# Antibody Fv swaps against 4-carboxymuconolactone decarboxylase

## The starting design

The starting design was an antibody Fv modelled against a largely helical surface of 4-carboxymuconolactone decarboxylase from Pseudomonadota. All structures and binding outcomes described here were computed, not measured.

Target sequence: MSDKVNPVDQAIADALRVYDVVPQFSRLRQDVLMGDVWQQPELSPRVRSMVTCTVLAVLGKIEDLGAHLRKAEENGVTVEELRGMIVQIAFYAGWPTGLGFARAALPFLEKDAAQN

Starting Fv: VH: DVQLQESGPSLVKPSQTLSLTCSVTGDVRRIYAVSWIRKFPGNRLEYMGYVNLRDIKKYNPSLKSRISITRDTSKNQYYLDLNSVTTEDTATYYCANFSLEYWGQGTLVTVSA VL: DIVLTQSPATLSVTPGNSVSLSCRASQSVYLDLHWYQQKSHESPRLLIKYISIRASGIPSRFSGSGSGTDFTLSINSVETEDFGMYFCQQSYNFPATFGGGTKLEIK

Computed backbone of the complex, before any changes:
Amino acid sequence: MSDKVNPVDQAIADALRVYDVVPQFSRLRQDVLMGDVWQQPELSPRVRSMVTCTVLAVLGKIEDLGAHLRKAEENGVTVEELRGMIVQIAFYAGWPTGLGFARAALPFLEKDAAQN
Amino acid sequence: DVQLQESGPSLVKPSQTLSLTCSVTGDVRRIYAVSWIRKFPGNRLEYMGYVNLRDIKKYNPSLKSRISITRDTSKNQYYLDLNSVTTEDTATYYCANFSLEYWGQGTLVTVSA
Amino acid sequence: DIVLTQSPATLSVTPGNSVSLSCRASQSVYLDLHWYQQKSHESPRLLIKYISIRASGIPSRFSGSGSGTDFTLSINSVETEDFGMYFCQQSYNFPATFGGGTKLEIK
């Protein structure tokens, strides 16, 4: 575990360095993003995760996307929904964007396929 | 600097409502939300819930309809009400900011007949 | 709810020696893992936020590490004022949850 570095782990490590040197950024993340925006009733956490993952995929933020795919699974986004999102994104945002999303989602998609 | 201070009764009878006040002083602009936490005998900590300045309120599902957290921002005070208490609600009650960085001193509340 | 399991429950140490305290989460909490110290009759004191960032005023002998589900608080050269309870806490999912604590006591 400590001998391996992947892009998601590196993005987390960099985020920690940012929060150390820009403390207002971490306070706003906690108080506003997590304590207010994610708690609003208009969209469930599941739907908010689907929106967030789509935005990150379209903007090419692949390292951040990986972390949010894990959160999406925890919030109840299913593998079948991820498959549908891949196709939807590909046709509205371009094939390379859909493929980028799919690559980030492979750990979830392949785990499900192996279990079935 | 910001300070939080709990106040309220130290003894409550079973089936009654436990009511506590958190008073915030000092640089109150740093407090976007107030959380309530309790520590049971035996060192178990439980997050109870919070209220923020936009009246977003979230409560631990373990407390369901027994808990209400409210605020009076003009007084910089936040309130905890816990109804239908039992002896299992005996604990030290703390208020804190949302990120749990600033804590009050805590107040022990005993629920006893 | 995310369960945080701390070990050991009690850790006896001679001042001057170093120790490590463990916190394991039932699921990933990403970077949202924090450490607190609580001495008898005091409120919790934030030591480490976001895995490894020392809170203001915390001595450099305290450090945090870990990722995902496994986290460690390290205290280099324990001092007599360090004895007390230590808790981990996650803020990844509501409700926030705390570990059961590790008591650090003089050997």

Residues are numbered sequentially along each chain. VH CDR-H2 lay against target G35, D36 and Q39, with CDR-H1 and CDR-H3 beside target Q30, D31 and G35. VL CDR-L1 and CDR-L2 covered target I12, L16, Y19 and their neighbours, while CDR-L3 reached target Q30, K71 and E74. Each trial applied one or more swaps to the best design so far and was compared with it.

## Trial 1: VH R54→N and VL D32→S

VH R54 formed a salt bridge with target D36, and VL D32 formed another with target R29. Replacing both greatly reduced predicted binding, and the swaps were dropped. The variant could not be placed reliably on the target. Shorter, neutral side chains probably could not replace the charge pairs, although the cost of each loss was not separated.

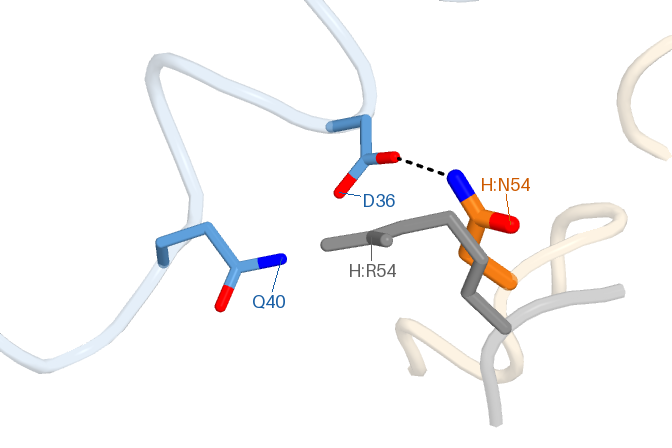
VH R54→N near target D36 and Q40, with the old side chain in gray, the new one in orange and target residues in blue. Only one of the repeated predictions is pictured each time, with dashes for its possible hydrogen bonds; the text follows the consensus of the predictions, so the two can differ.

## Trial 2: VH Y50→W, VL D32→N and VL Y50→W

VH Y50 hydrogen-bonded to the backbone of target G35, VL D32 paired with target R29, and VL Y50 rested against target S26 and Q30. Predicted affinity fell sharply, so the starting design stayed. No dependable pose emerged. The lost hydroxyl, the neutralized charge or crowding by the larger rings could each have contributed.

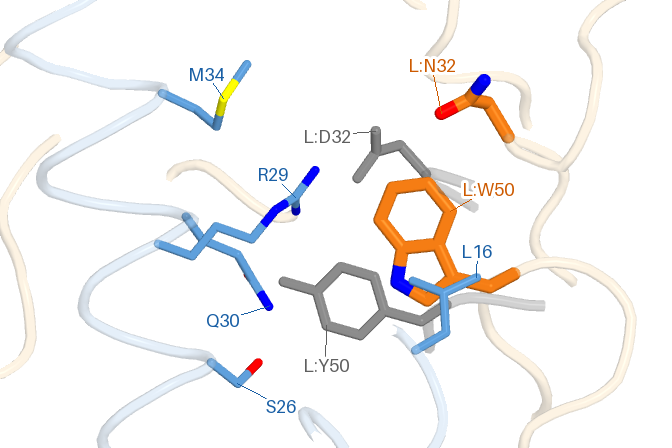
VL Y50→W and D32→N with target S26, R29 and Q30.

## Trial 3: VL Y50→F, I53→V and Y92→R

In VL, Y50 touched target S26 and Q30, I53 touched target Y19 and D20, and Y92 lay along target K71 and E74, hydrogen-bonding to the latter. The combination was predicted to diminish binding and was set aside. Its pose was uncertain. Valine may have offered too little surface, or arginine may have been unwelcome beside target K71.

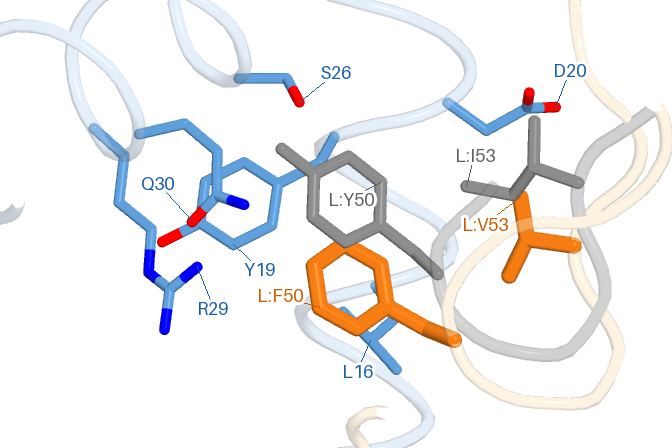
VL Y50→F and I53→V with target Y19, D20, S26 and Q30.

## Trial 4: VL I53→F

VL I53, in CDR-L2 against target Y19 and D20, was swapped alone. The modelled interface deteriorated severely, and isoleucine was retained. With no trustworthy pose, the cause could only be inferred: a broad, rigid ring may not fit the space that a branched aliphatic side chain had occupied.

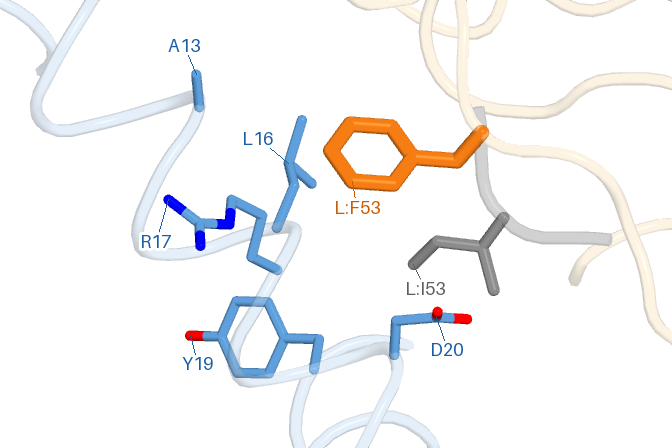
VL I53→F among target L16, Y19 and D20.

## Trial 5: VH F98→Y, VL I51→K and VL I53→M

VH F98 sat against target Q30 and G35, VL I51 against target L16, and VL I53 against target Y19 and D20. Predicted binding was much reduced, and none of the swaps was kept. The model settled on no clear arrangement. Placing a charge beside target L16 or burying a new hydroxyl could have been costly, but no swap was isolated.

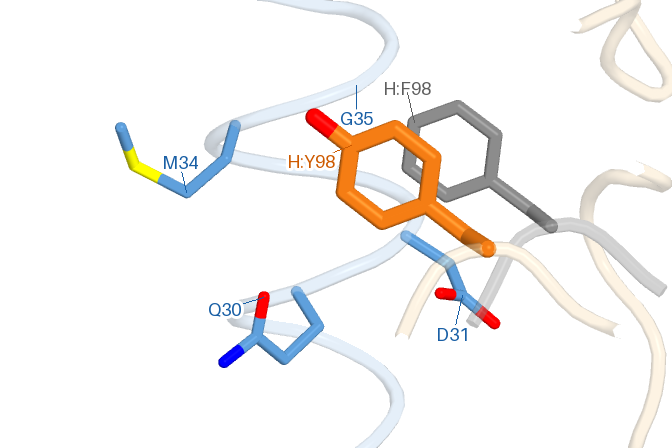
VH F98→Y beside target Q30, D31, M34 and G35.

## Trial 6: VL L31→K and S91→Q

VL L31 contacted the hydrophobic patch of target I12, L16 and Y19, and VL S91 hydrogen-bonded to target Q30. The pair produced a steep fall in predicted affinity and was discarded. The binding geometry was unresolved. Lysine would bring charge into a nonpolar patch near target R29, and glutamine might be too long for the serine's place.

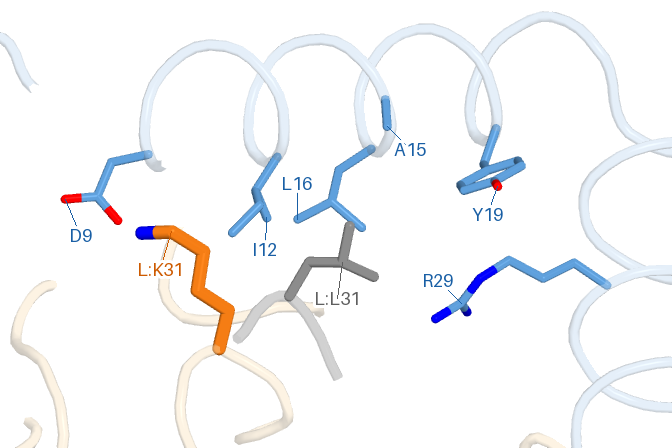
VL L31→K with target I12, L16, Y19 and R29.

## Trial 7: VH S99→D and VL I51→M

VH S99 only grazed target D31, while VL I51 leaned on target L16. These swaps were predicted to diminish binding greatly and were not adopted. The variant lacked a reliable pose. Repulsion between the new aspartate and target D31 was plausible, though methionine may also have fitted poorly.

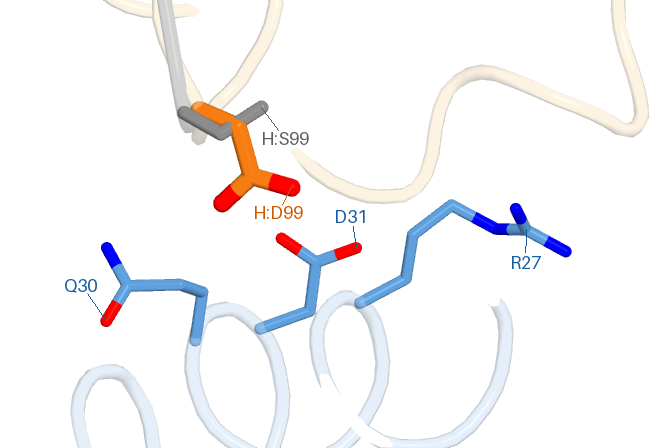
VH S99→D near target R27, Q30 and D31, with the variant laid onto the earlier design's pose.

## Trial 8: VH Y32→H, VH R54→L and VL Y30→I

VH Y32 touched target D31, VH R54 bridged to target D36, and VL Y30 spanned target I12 and A67. The modelled interface deteriorated markedly, leaving the starting design in place. No firm pose was found. As in trial 1, the charge partner of target D36 had been removed, but losing either tyrosine could also have mattered.

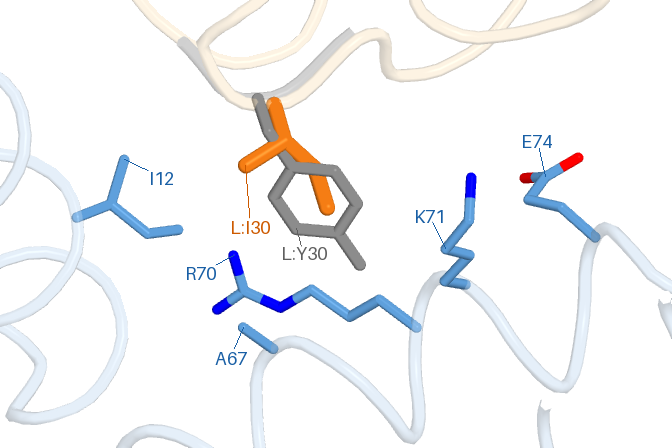
VL Y30→I with target I12, A67, R70 and K71.

## Trial 9: VL Y50→F and Y92→W

VL Y50 contacted target S26 and Q30, and VL Y92 lay against target K71 with a hydrogen bond to target E74. Predicted affinity rose, and this variant became the best design so far.

VL F50 kept the same partners, suggesting that the hydroxyl was dispensable. VL W92 gave up the bond to target E74 but packed against target M34, A67, H68 and K71, with a backbone hydrogen bond to K71. Elsewhere, VH I56 reached target Q39, VH F98 reached target M34, and VL Y30 gained a hydrogen bond to target D64. The indole's broader packing was the likeliest explanation, although neither swap was tested alone.

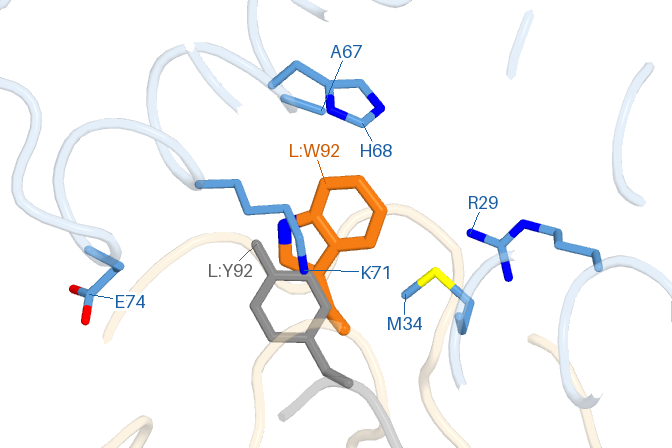
VL Y92→W among target M34, A67, H68, K71 and E74.

## Trial 10: VL Y30→R

VL Y30 now combined contact with target I12 and A67 with its hydrogen bond to target D64. Arginine greatly reduced predicted binding, so tyrosine stayed. VL R30 formed a salt bridge with target D64 and still touched A67, but lost I12; VL F50 also gained contact with target Y19. The new charge pair apparently did not compensate for the ring's packing.

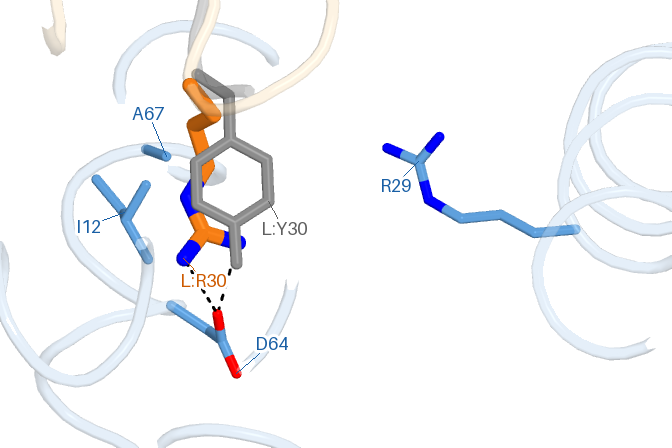
VL Y30→R with target I12, R29, D64 and A67.

## Trial 11: VH R54→S and VL D32→Y

VH R54 and VL D32 still supplied the salt bridges to target D36 and R29, respectively. Predicted affinity dropped heavily, and both swaps were rejected. The variant had no well-defined pose. The result echoed trial 1, suggesting that at least one of these charge pairs helped hold the Fv in position.

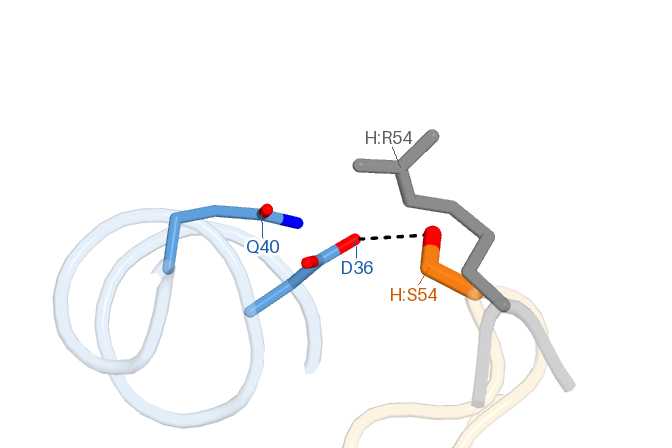
VH R54→S near target D36 and Q40.

## Trial 12: VL L31→M, D32→Y and W92→Y

In VL, L31 touched target L16 and Y19, D32 paired with target R29, and W92 contacted target M34, A67, H68 and K71. Predicted binding was reduced by a wide margin, and the trial 9 design stood. Placement was again uncertain. Tyrosine at VL 92 had supported a pose in the starting design, which cast more suspicion on the CDR-L1 swaps, particularly the lost aspartate.

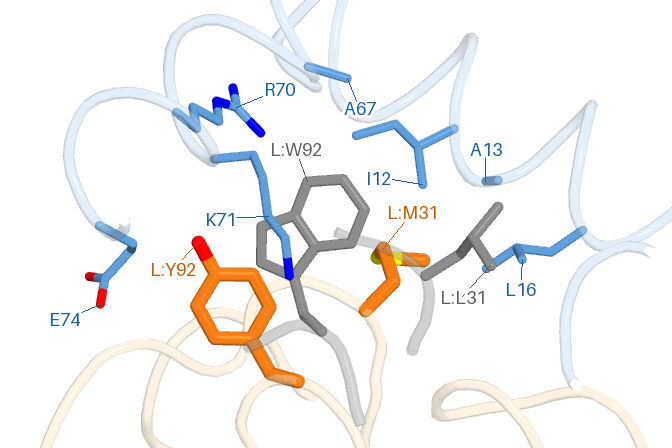
VL W92→Y and L31→M with target I12, L16, A67, K71 and E74.

## Trial 13: VH Y32→K

VH Y32, in CDR-H1, rested against target D31. Lysine was predicted to boost binding and was carried forward. VH K32 touched the same residue without forming a salt bridge, so the contacts alone did not explain the gain. A positive charge may have suited the acidic neighbourhood of target D31 and D36.

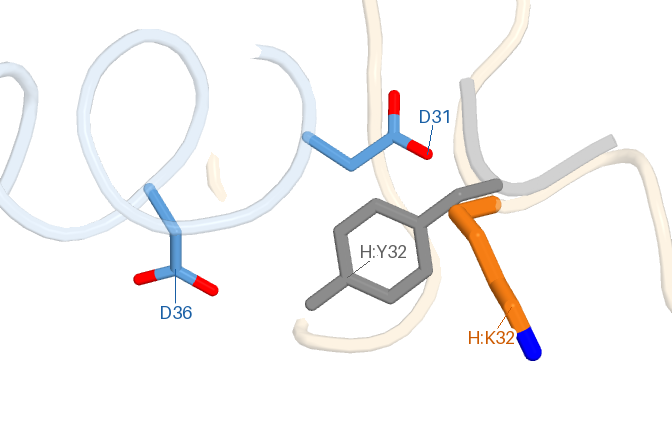
VH Y32→K beside target D31 and D36.

## Trial 14: VH R29→K, VL Q27→G and VL I53→L

VH R29 made no persistent target contact, VL Q27 touched target E74, and VL I53 touched target Y19 and D20. The modelled interface improved, and all three swaps were kept. Neither VH K29 nor VL G27 engaged the target steadily, whereas VL L53 added target L16 to the old contacts. Leucine's shape may have suited a spot where valine, phenylalanine and methionine had appeared in poorer variants, but its contribution was not isolated.

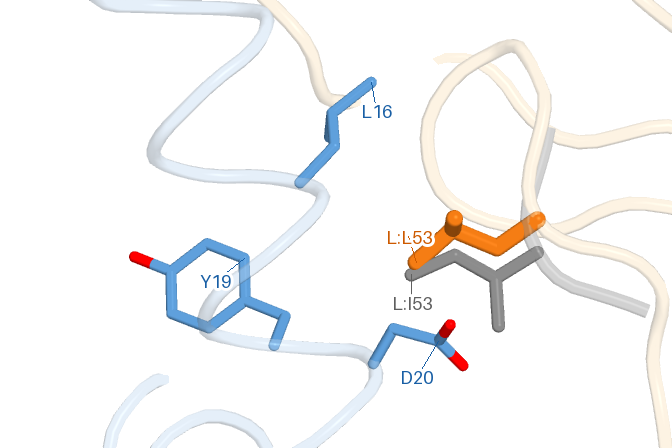
VL I53→L against target L16, Y19 and D20.

## Trial 15: VH L100→F

VH L100, in CDR-H3, had no lasting contact with the target. Predicted binding was essentially unchanged, and leucine was retained. Phenylalanine also stayed clear of the target, probably explaining why the extra bulk made little difference.

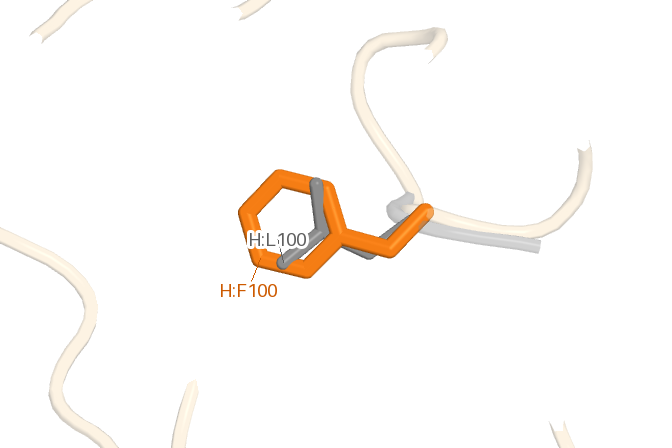
VH L100→F, with no target residue close enough to be drawn.

## The resulting design

The best design overall came from trial 14 and carried VH R29→K and Y32→K with VL Q27→G, Y50→F, I53→L and Y92→W. Its predicted binding was greatly improved over the start, although confidence in the modelled interface was only moderate.

Final Fv: VH: DVQLQESGPSLVKPSQTLSLTCSVTGDVKRIKAVSWIRKFPGNRLEYMGYVNLRDIKKYNPSLKSRISITRDTSKNQYYLDLNSVTTEDTATYYCANFSLEYWGQGTLVTVSA VL: DIVLTQSPATLSVTPGNSVSLSCRASGSVYLDLHWYQQKSHESPRLLIKFISLRASGIPSRFSGSGSGTDFTLSINSVETEDFGMYFCQQSWNFPATFGGGTKLEIK

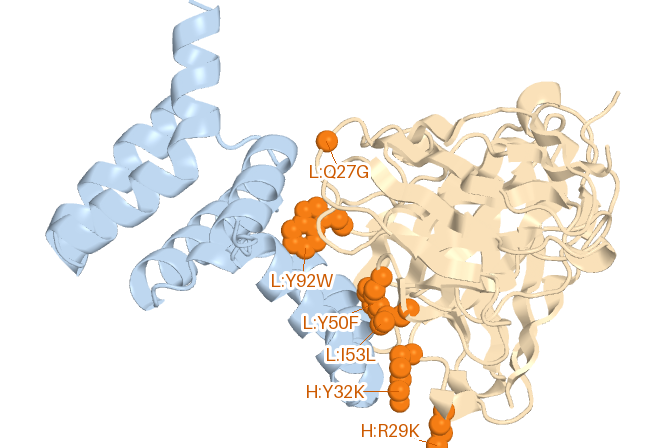
The final complex, with the target in pale blue, the Fv in pale orange and side chains that differ from the start as orange spheres.

## What the predictions favored

The predictions favored aliphatic side chains at VL 31, 51 and 53 over target I12, L16 and Y19, and aromatic rings nearby: tryptophan at VL 92 against target M34, A67, H68 and K71, and tyrosine at VL 30 between target I12, A67 and D64. Phenylalanines at VL 50 and VH 98 flanked target Q30, while VH Y50 and N52 hydrogen-bonded to target G35 and D36.

Complementary charge was also favored, with aspartate at VL 32 for target R29, arginine at VH 54 for target D36, and lysine at VH 32 near target D31. Every variant lacking either salt bridge had much weaker predicted binding, though each carried other swaps too.

The clearest swaps to avoid, each tested alone, were phenylalanine at VL 53 and arginine at VL 30. Combined swaps also argued, less firmly, against lysine on the hydrophobic patch and an acidic side chain beside target D31.